Student: The target is vertebrate prefoldin subunit 5: MAQTVNVAELPLQQLEALRSQLEQETEFLTSSIQQLKMVQTKYVESKESLIKLNKDNAGKDVLVPLTSSMYVPGKLNDVEHVLIDVGTGYYVEKTVEEAREFFKRKVDFVTKQIEKIQPALQEKFTMKQAVTEMVHQKIQQIAAQNASQSGITKA

The starting design is a 68-residue minibinder: GLSREEKIERIVRLARRRLARLERSGEPVELEDDGFRARAVYYSRNVAIFAVVDPDGTTWLVVRLLPN

Co-folded model of the target and the binder:
Amino acid sequence: MAQTVNVAELPLQQLEALRSQLEQETEFLTSSIQQLKMVQTKYVESKESLIKLNKDNAGKDVLVPLTSSMYVPGKLNDVEHVLIDVGTGYYVEKTVEEAREFFKRKVDFVTKQIEKIQPALQEKFTMKQAVTEMVHQKIQQIAAQNASQSGITKA
Amino acid sequence: GLSREEKIERIVRLARRRLARLERSGEPVELEDDGFRARAVYYSRNVAIFAVVDPDGTTWLVVRLLPN
Repeated sequence: MAQTVNVAELPLQQLEALRSQLEQETEFLTSSIQQLKMVQTKYVESKESLIKLNKDNAGKDVLVPLTSSMYVPGKLNDVEHVLIDVGTGYYVEKTVEEAREFFKRKVDFVTKQIEKIQPALQEKFTMKQAVTEMVHQKIQQIAAQNASQSGITKA
Repeated sequence: GLSREEKIERIVRLARRRLARLERSGEPVELEDDGFRARAVYYSRNVAIFAVVDPDGTTWLVVRLLPN
């Protein structure tokens, strides 16, 4: 409060440093959201595929292609065992129901993380745009001062 | 000496390598190894799912999140 700084009054060098910092922070948050969305897609696909595979095999002896590169085995009579690769080559054994809940919790967690980051990114982006305009205005101010010092008049 | 889980990991690894080679042909990926049988039942850029039948006839679904 008593130590607030009027950003528009900062010297050009300090404004440029602030713009650079905001650029780095914006890039970091954007990359973080992109990574979270990629992981979210993996969890959503896993959850939806388990639901469809379980639904399609409920008491049926049917081979059902889901896409051109996706198949349902002719018989999944005892689909109670799911192994999930947690990213290290180790598997966690779960029932089908536990596996669906696992992926649902992962989707919810990642969704909440994205929702937390988005407002922070918007704030930093808005600040970056404002500081960028201040840098532009400061450069024009310096150019006008130099023209007056050299005796060159914009008539 | 390999455990059941290790044998499942092995056949899934082998099936994944074969799937990468055969995706253009559209043929199903199906392998047999040490009495285990593995078949790809879902494959995308993000997720691979295999149905693995062990020698006792128990079916396992193996969900593997793929790296980018």

Where do they meet?

Tutor: The binder's fourth strand pairs, backbone to backbone, with the target's strand at H81, L83 and D85. The binder's first helix rests against target L83 and Y91, while its middle strands and their connecting loop face a helical surface carrying target K42, E45, S49 and L53. All structures and binding outcomes here come from computer prediction, with nothing measured in a lab. Each step is compared with the parent, the best design so far.

Student: Starting with the binder's third strand, does V47N weaken the interaction?

Tutor: Yes, it is predicted to weaken it. The valine lies against target K42, whose side chain is hydrocarbon up to its charged tip. With asparagine there is no reliable placement of the binder, so I can only infer that a polar amide suits this spot poorly.

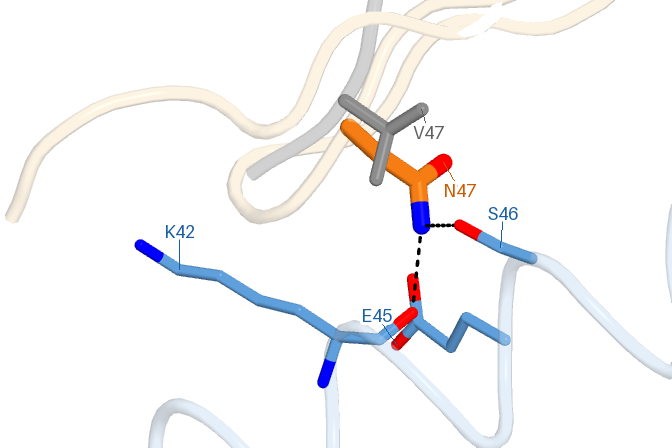
V47N beside target K42, E45 and S46, with the old side chain gray, the new one orange and target residues blue. Only one of the repeated predictions is pictured each time, with dashes for its possible hydrogen bonds; only those that persist from model to model count as bonds in the text.

Student: Does V41A, in the second strand, compromise recognition of the target?

Tutor: No, predicted recognition is about the same. Valine touches target L53 and P73, and the smaller alanine keeps only L53, so the P73 contact seems dispensable. The parent stays.

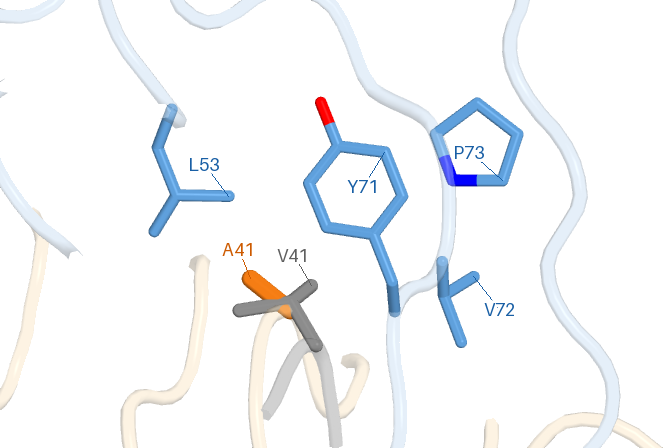
V41A with target L53, Y71, V72 and P73.

Student: Is I49L, in the third strand, likely to gain or lose affinity?

Tutor: Likely neither; predicted affinity holds. Isoleucine sits against target L53, whereas leucine, branched differently, only grazes target S49 and L53. A snug fit here may matter little, and the swap is not kept.

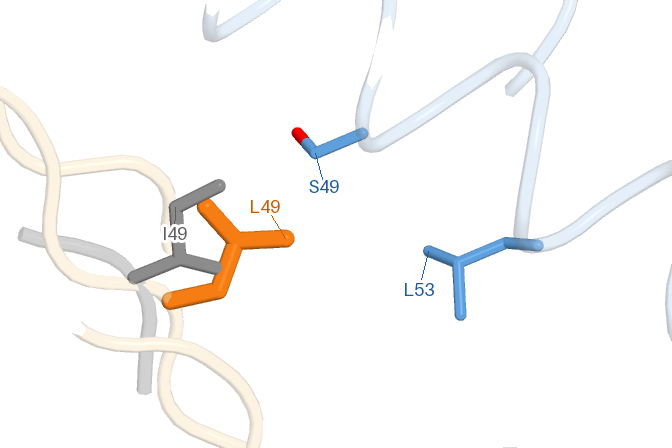
I49L with target S49 and L53.

Student: Does N46S, in the loop before that strand, weaken or strengthen the grip?

Tutor: It weakens the modelled grip. Asparagine nestles against target K42 and E45 and hydrogen-bonds to E45. Serine is shorter and may not reach as well, though the variant's placement is too uncertain to show that.

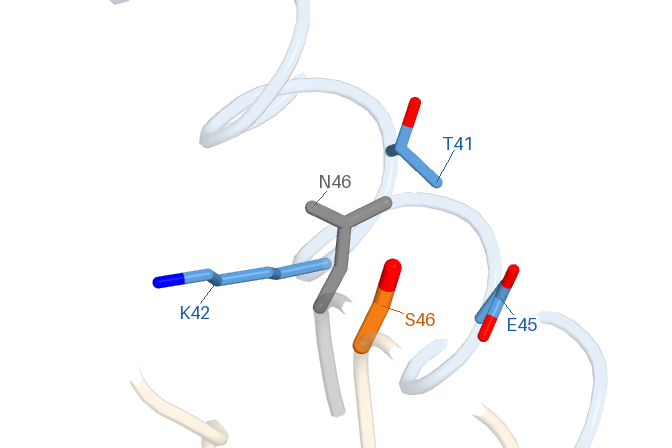
N46S with target T41, K42 and E45.

Student: Would V47E improve, impair or maintain binding?

Tutor: It is expected to impair binding severely, and no dependable arrangement of the complex emerges. A glutamate might in principle pair with target K42, but it also replaces a nonpolar contact with a negative charge near target E45, which could be costly.

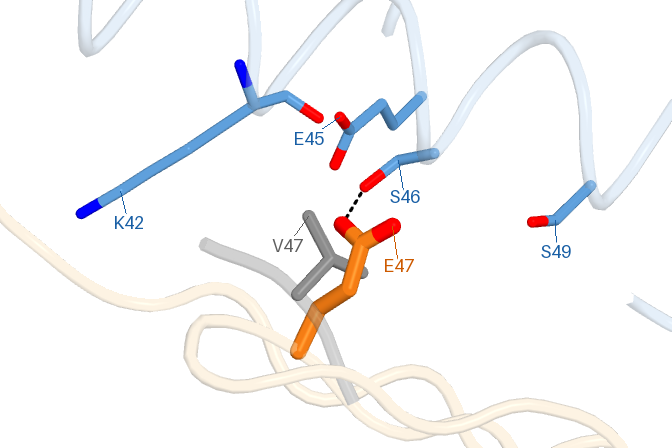
V47E with target K42, E45, S46 and S49.

Student: Does V47Y weaken the interaction?

Tutor: Yes, the predicted interaction is far weaker, again without a trustworthy position for the binder. Tyrosine offers plenty of nonpolar surface but is much bulkier than valine. Taken together, these swaps suggest that the space beside target K42 suits something both compact and nonpolar.

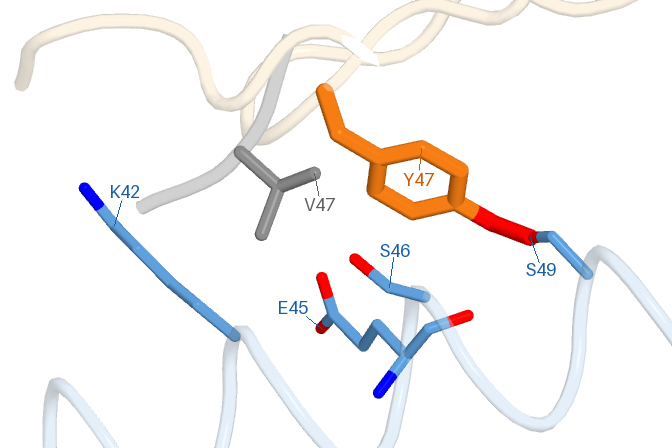
V47Y with target K42, E45, S46 and S49.

Student: Does A40V, in the second strand, compromise recognition?

Tutor: No, predicted recognition improves, and this becomes the parent. Alanine just brushes target Y71 and valine just brushes target V72, so contacts hardly explain it. Valine favors strands more than alanine does and may steady the binder's sheet.

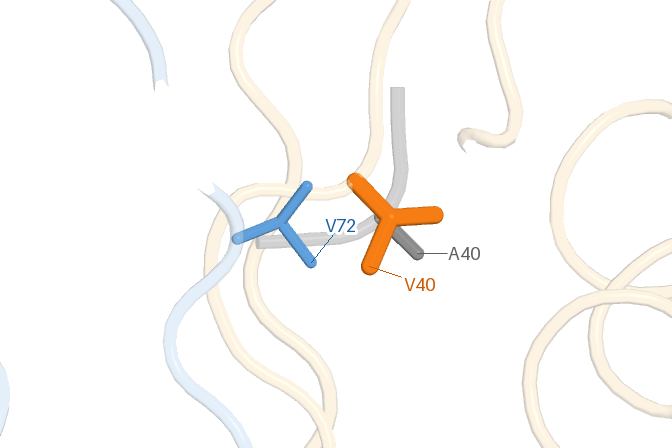
A40V with target V72.

Student: Should Y42S, further along that strand, gain or lose affinity?

Tutor: It is predicted to lose a great deal. The tyrosine hydrogen-bonds to target E45 and spreads over target S49, S69, M70 and Y71, while serine only skims S49. Binder L22 also leaves target M70, and binder R39 loses a hydrogen bond to the backbone of target K75. A polar group may fit poorly here, though the lost contacts need not be the cause.

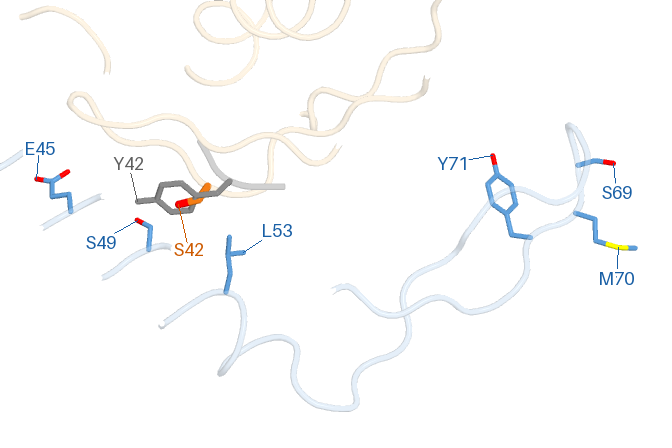
Y42S with target E45, S49, S69, M70 and Y71.

Student: And does Y42R weaken or strengthen the grip?

Tutor: It weakens the computed grip, though less than serine does. Arginine forms a salt bridge with target E45 and a hydrogen bond with target S49, but the ring's packing is gone, as is binder R39's bond to target K75. An attractive charge pair does not guarantee a better design.

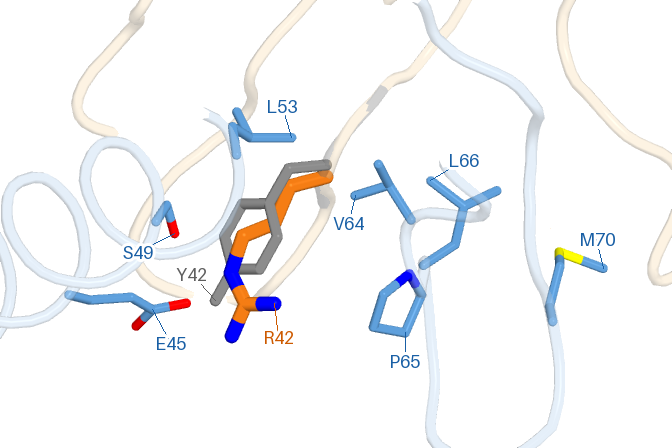
Y42R with target E45, S49, L53 and M70.

Student: Does W60Y, in the fourth strand, improve, impair or maintain binding?

Tutor: It is expected to improve binding and is carried forward. Tryptophan covers target H81, L83 and E93; tyrosine keeps H81 and L83 without pressing on the acidic E93. Elsewhere, binder Y43 meets target M70 and binder L61 leaves target V79. The smaller ring may simply fit this strand's surface better.

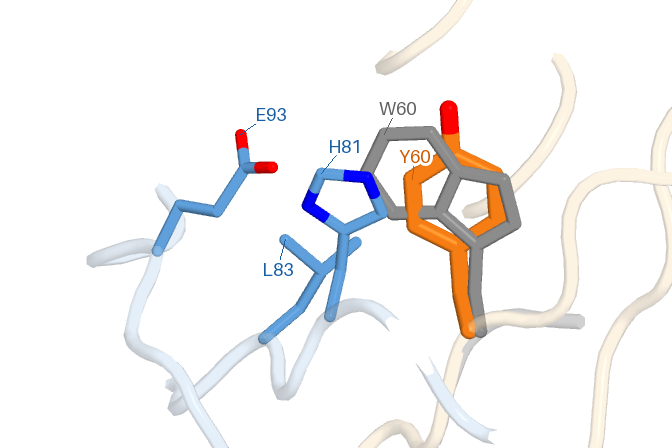
W60Y with target H81, L83 and E93.

Student: Does L22S, in the first helix, weaken the interaction?

Tutor: Yes, the prediction is a weaker interaction. Leucine leans on target M70, and serine makes no lasting contact. Binder Y42 also slips off target S69 and Y71, and binder E9 comes near the like-charged target D85. Losing a hydrophobic support plausibly lets the binder shift.

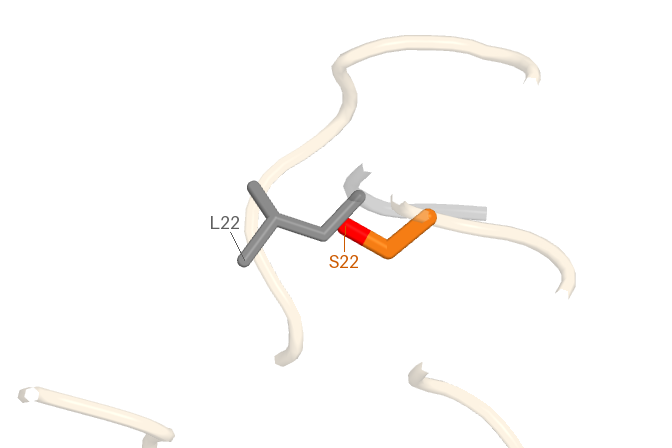
L22S, with the old binder laid onto the new pose and no target residue close enough to draw.

Student: Does L65P, at the end of the fourth strand, compromise recognition?

Tutor: Yes, modelled recognition suffers. Leucine tucks against target K42 and Y43, but proline only brushes target D85, and binder V47 loses touch with K42 as well. Proline also lacks a backbone NH and constrains the chain, which probably suits a paired strand badly.

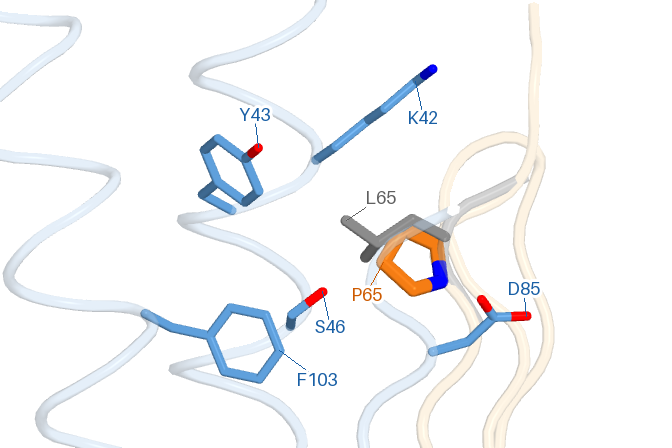
L65P with target K42, Y43, D85 and F103.

Student: Is E5R, in the first helix, likely to gain or lose affinity?

Tutor: Neither, by prediction, so the parent stays. Both residues hydrogen-bond to the backbone of target Y91. Arginine trades packing on Y91 for target L83 and adds a salt bridge with target E93, while binder E9 loses its hydrogen bond to Y91. These gains and losses may cancel.

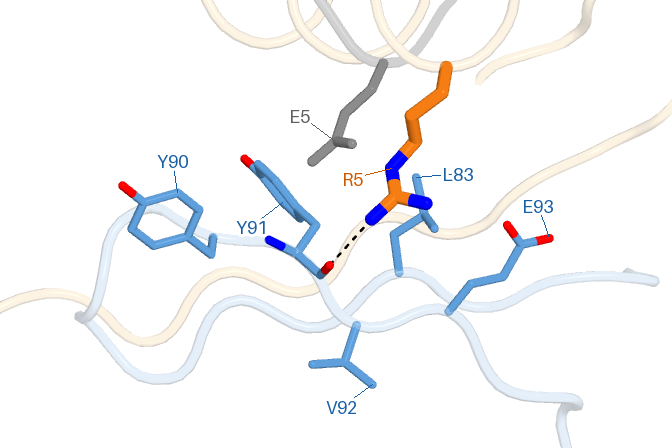
E5R with target L83, Y91 and E93.

Student: Does Y42A weaken or strengthen the grip?

Tutor: Neither; the predicted grip is essentially unchanged, and the swap is not kept. Alanine gives up the hydrogen bond to target E45 and the packing on target S49, S69, M70 and Y71. So the ring is dispensable, at least in this parent, which now carries W60Y. Perhaps serine and arginine suffer from their polarity, but the contacts don't settle it.

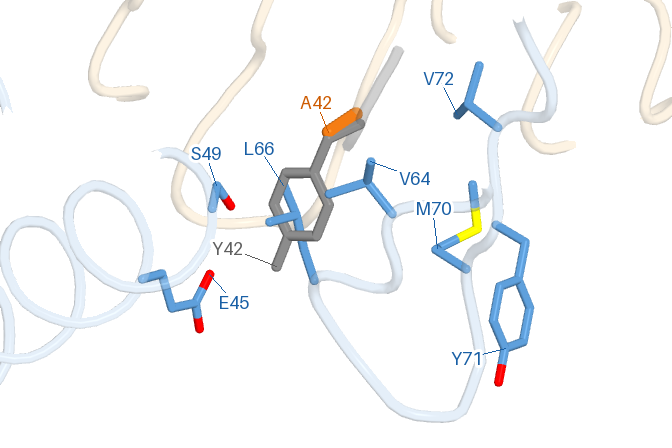
Y42A with target E45, S49, M70 and Y71.

Student: Would R64K, in the fourth strand, improve, impair or maintain binding?

Tutor: The prediction is an improvement, giving a new parent. The arginine hydrogen-bonds to target Y91, whereas lysine forms a salt bridge with target D85, right beside the paired backbones. Arginine makes that bridge in the starting design too, so lysine may just be better placed for it in this setting.

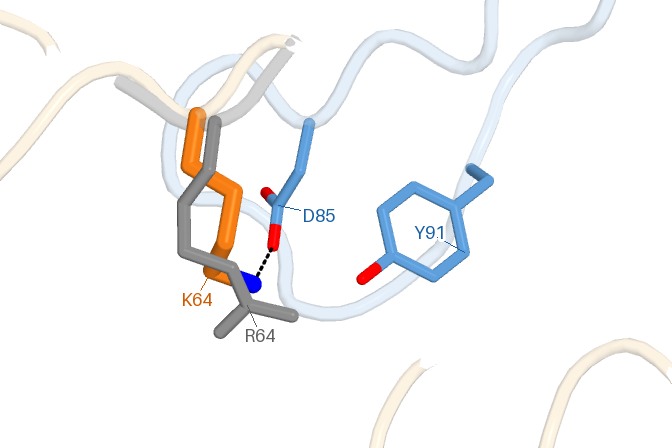
R64K with target D85 and Y91.

Student: Does R39E, in the second strand, weaken the interaction?

Tutor: No, the computed interaction is about the same. Arginine has no steady partner in this parent, and glutamate merely rests against target Y71. Charge seems to matter little here, and the parent stays.

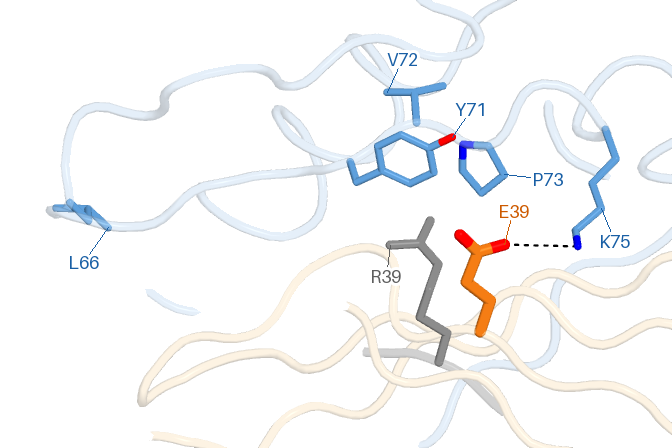
R39E with target Y71, V72, P73 and K75.

Student: Does V41L compromise recognition?

Tutor: No, predicted recognition holds, and again the parent stays. Leucine touches target L53 just as valine does. Since alanine does too, this position appears to accept nonpolar side chains of several sizes.

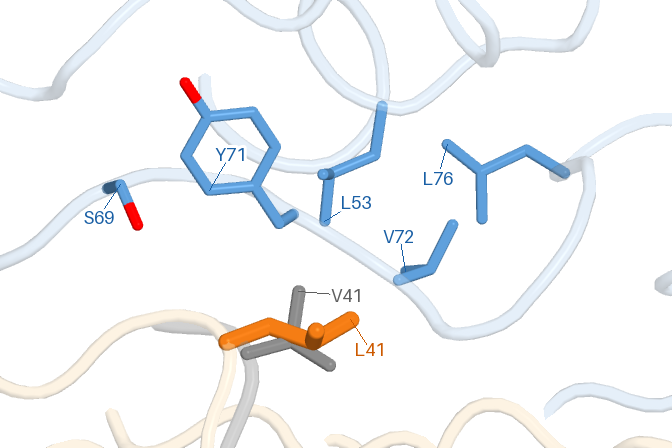
V41L with target L53, Y71, V72 and L76.

Student: On the current parent, is V47Y likely to gain or lose affinity?

Tutor: It is predicted to lose heavily. Valine's contact with target K42 gives way to a complex with no reliable arrangement, as before. The gains elsewhere apparently cannot make up for a bulky ring here.

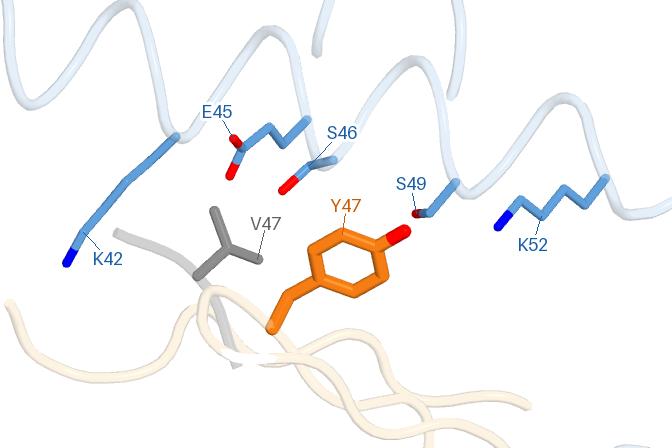
V47Y with target K42, E45, S46, S49 and K52.

Student: Does E30P, in the first strand, weaken or strengthen the grip?

Tutor: It weakens the modelled grip. Neither residue keeps a contact with the target, so the effect is presumably indirect, perhaps through proline distorting the sheet. Binder E5 does come off target Y91 and approach the like-charged target E93.

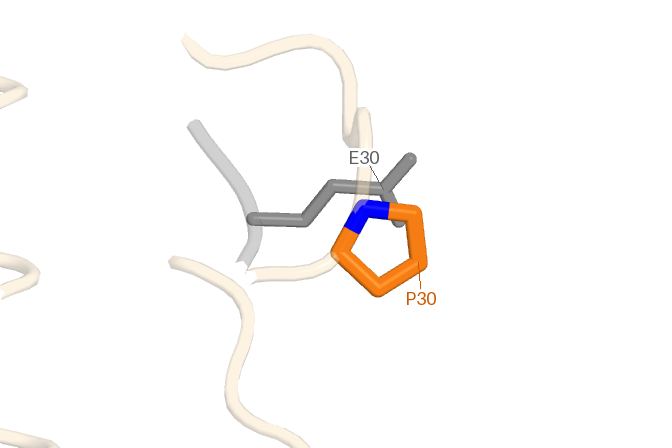
E30P, with the old binder laid onto the new pose and no target residue close enough to draw.

Student: Which design is best overall?

Tutor: The one carrying A40V+W60Y+R64K, which is predicted to bind far better than the start, with a confidently modelled interface. Its sequence is: GLSREEKIERIVRLARRRLARLERSGEPVELEDDGFRARVVYYSRNVAIFAVVDPDGTTYLVVKLLPN

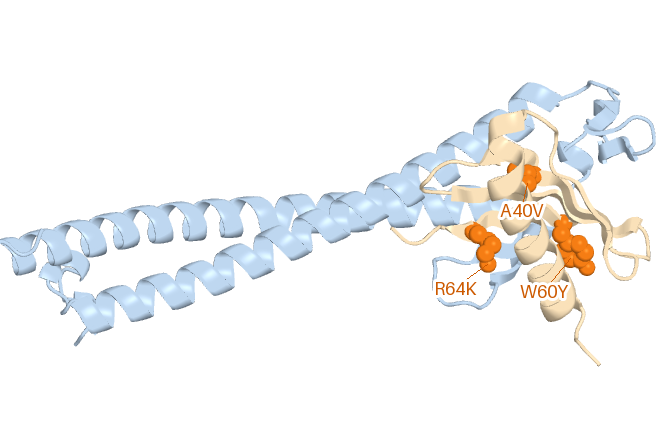
The final complex, with the target pale blue, the binder pale orange and the side chains that differ from the start as orange spheres.

Student: So what does this target want from a binder?

Tutor: The predictions favor a strand, binder residues 59 to 65, paired with the target's backbone from E80 to D85. Along it they favor tyrosine at 60 over target H81 and L83, lysine at 64 for target D85, and leucine at 65 against target K42, Y43, V86 and F103. Binder V62 and V63 add nonpolar packing, though neither is varied here.

At the target's helix, they favor the compact, nonpolar binder V47 against target K42, and binder N46 hydrogen-bonded to target E45. Valine at binder 40 and leucine at 22 are also preferred, possibly as supports. Binder positions 5, 39, 41 and 49 tolerate the swaps tried, and 42 accepts tyrosine or alanine.

They disfavor polar, charged or bulky replacements at binder 47, serine at 22, 42 or 46, arginine at 42, and proline at strand positions 30 and 65. A new salt bridge alone does not assure better predicted binding.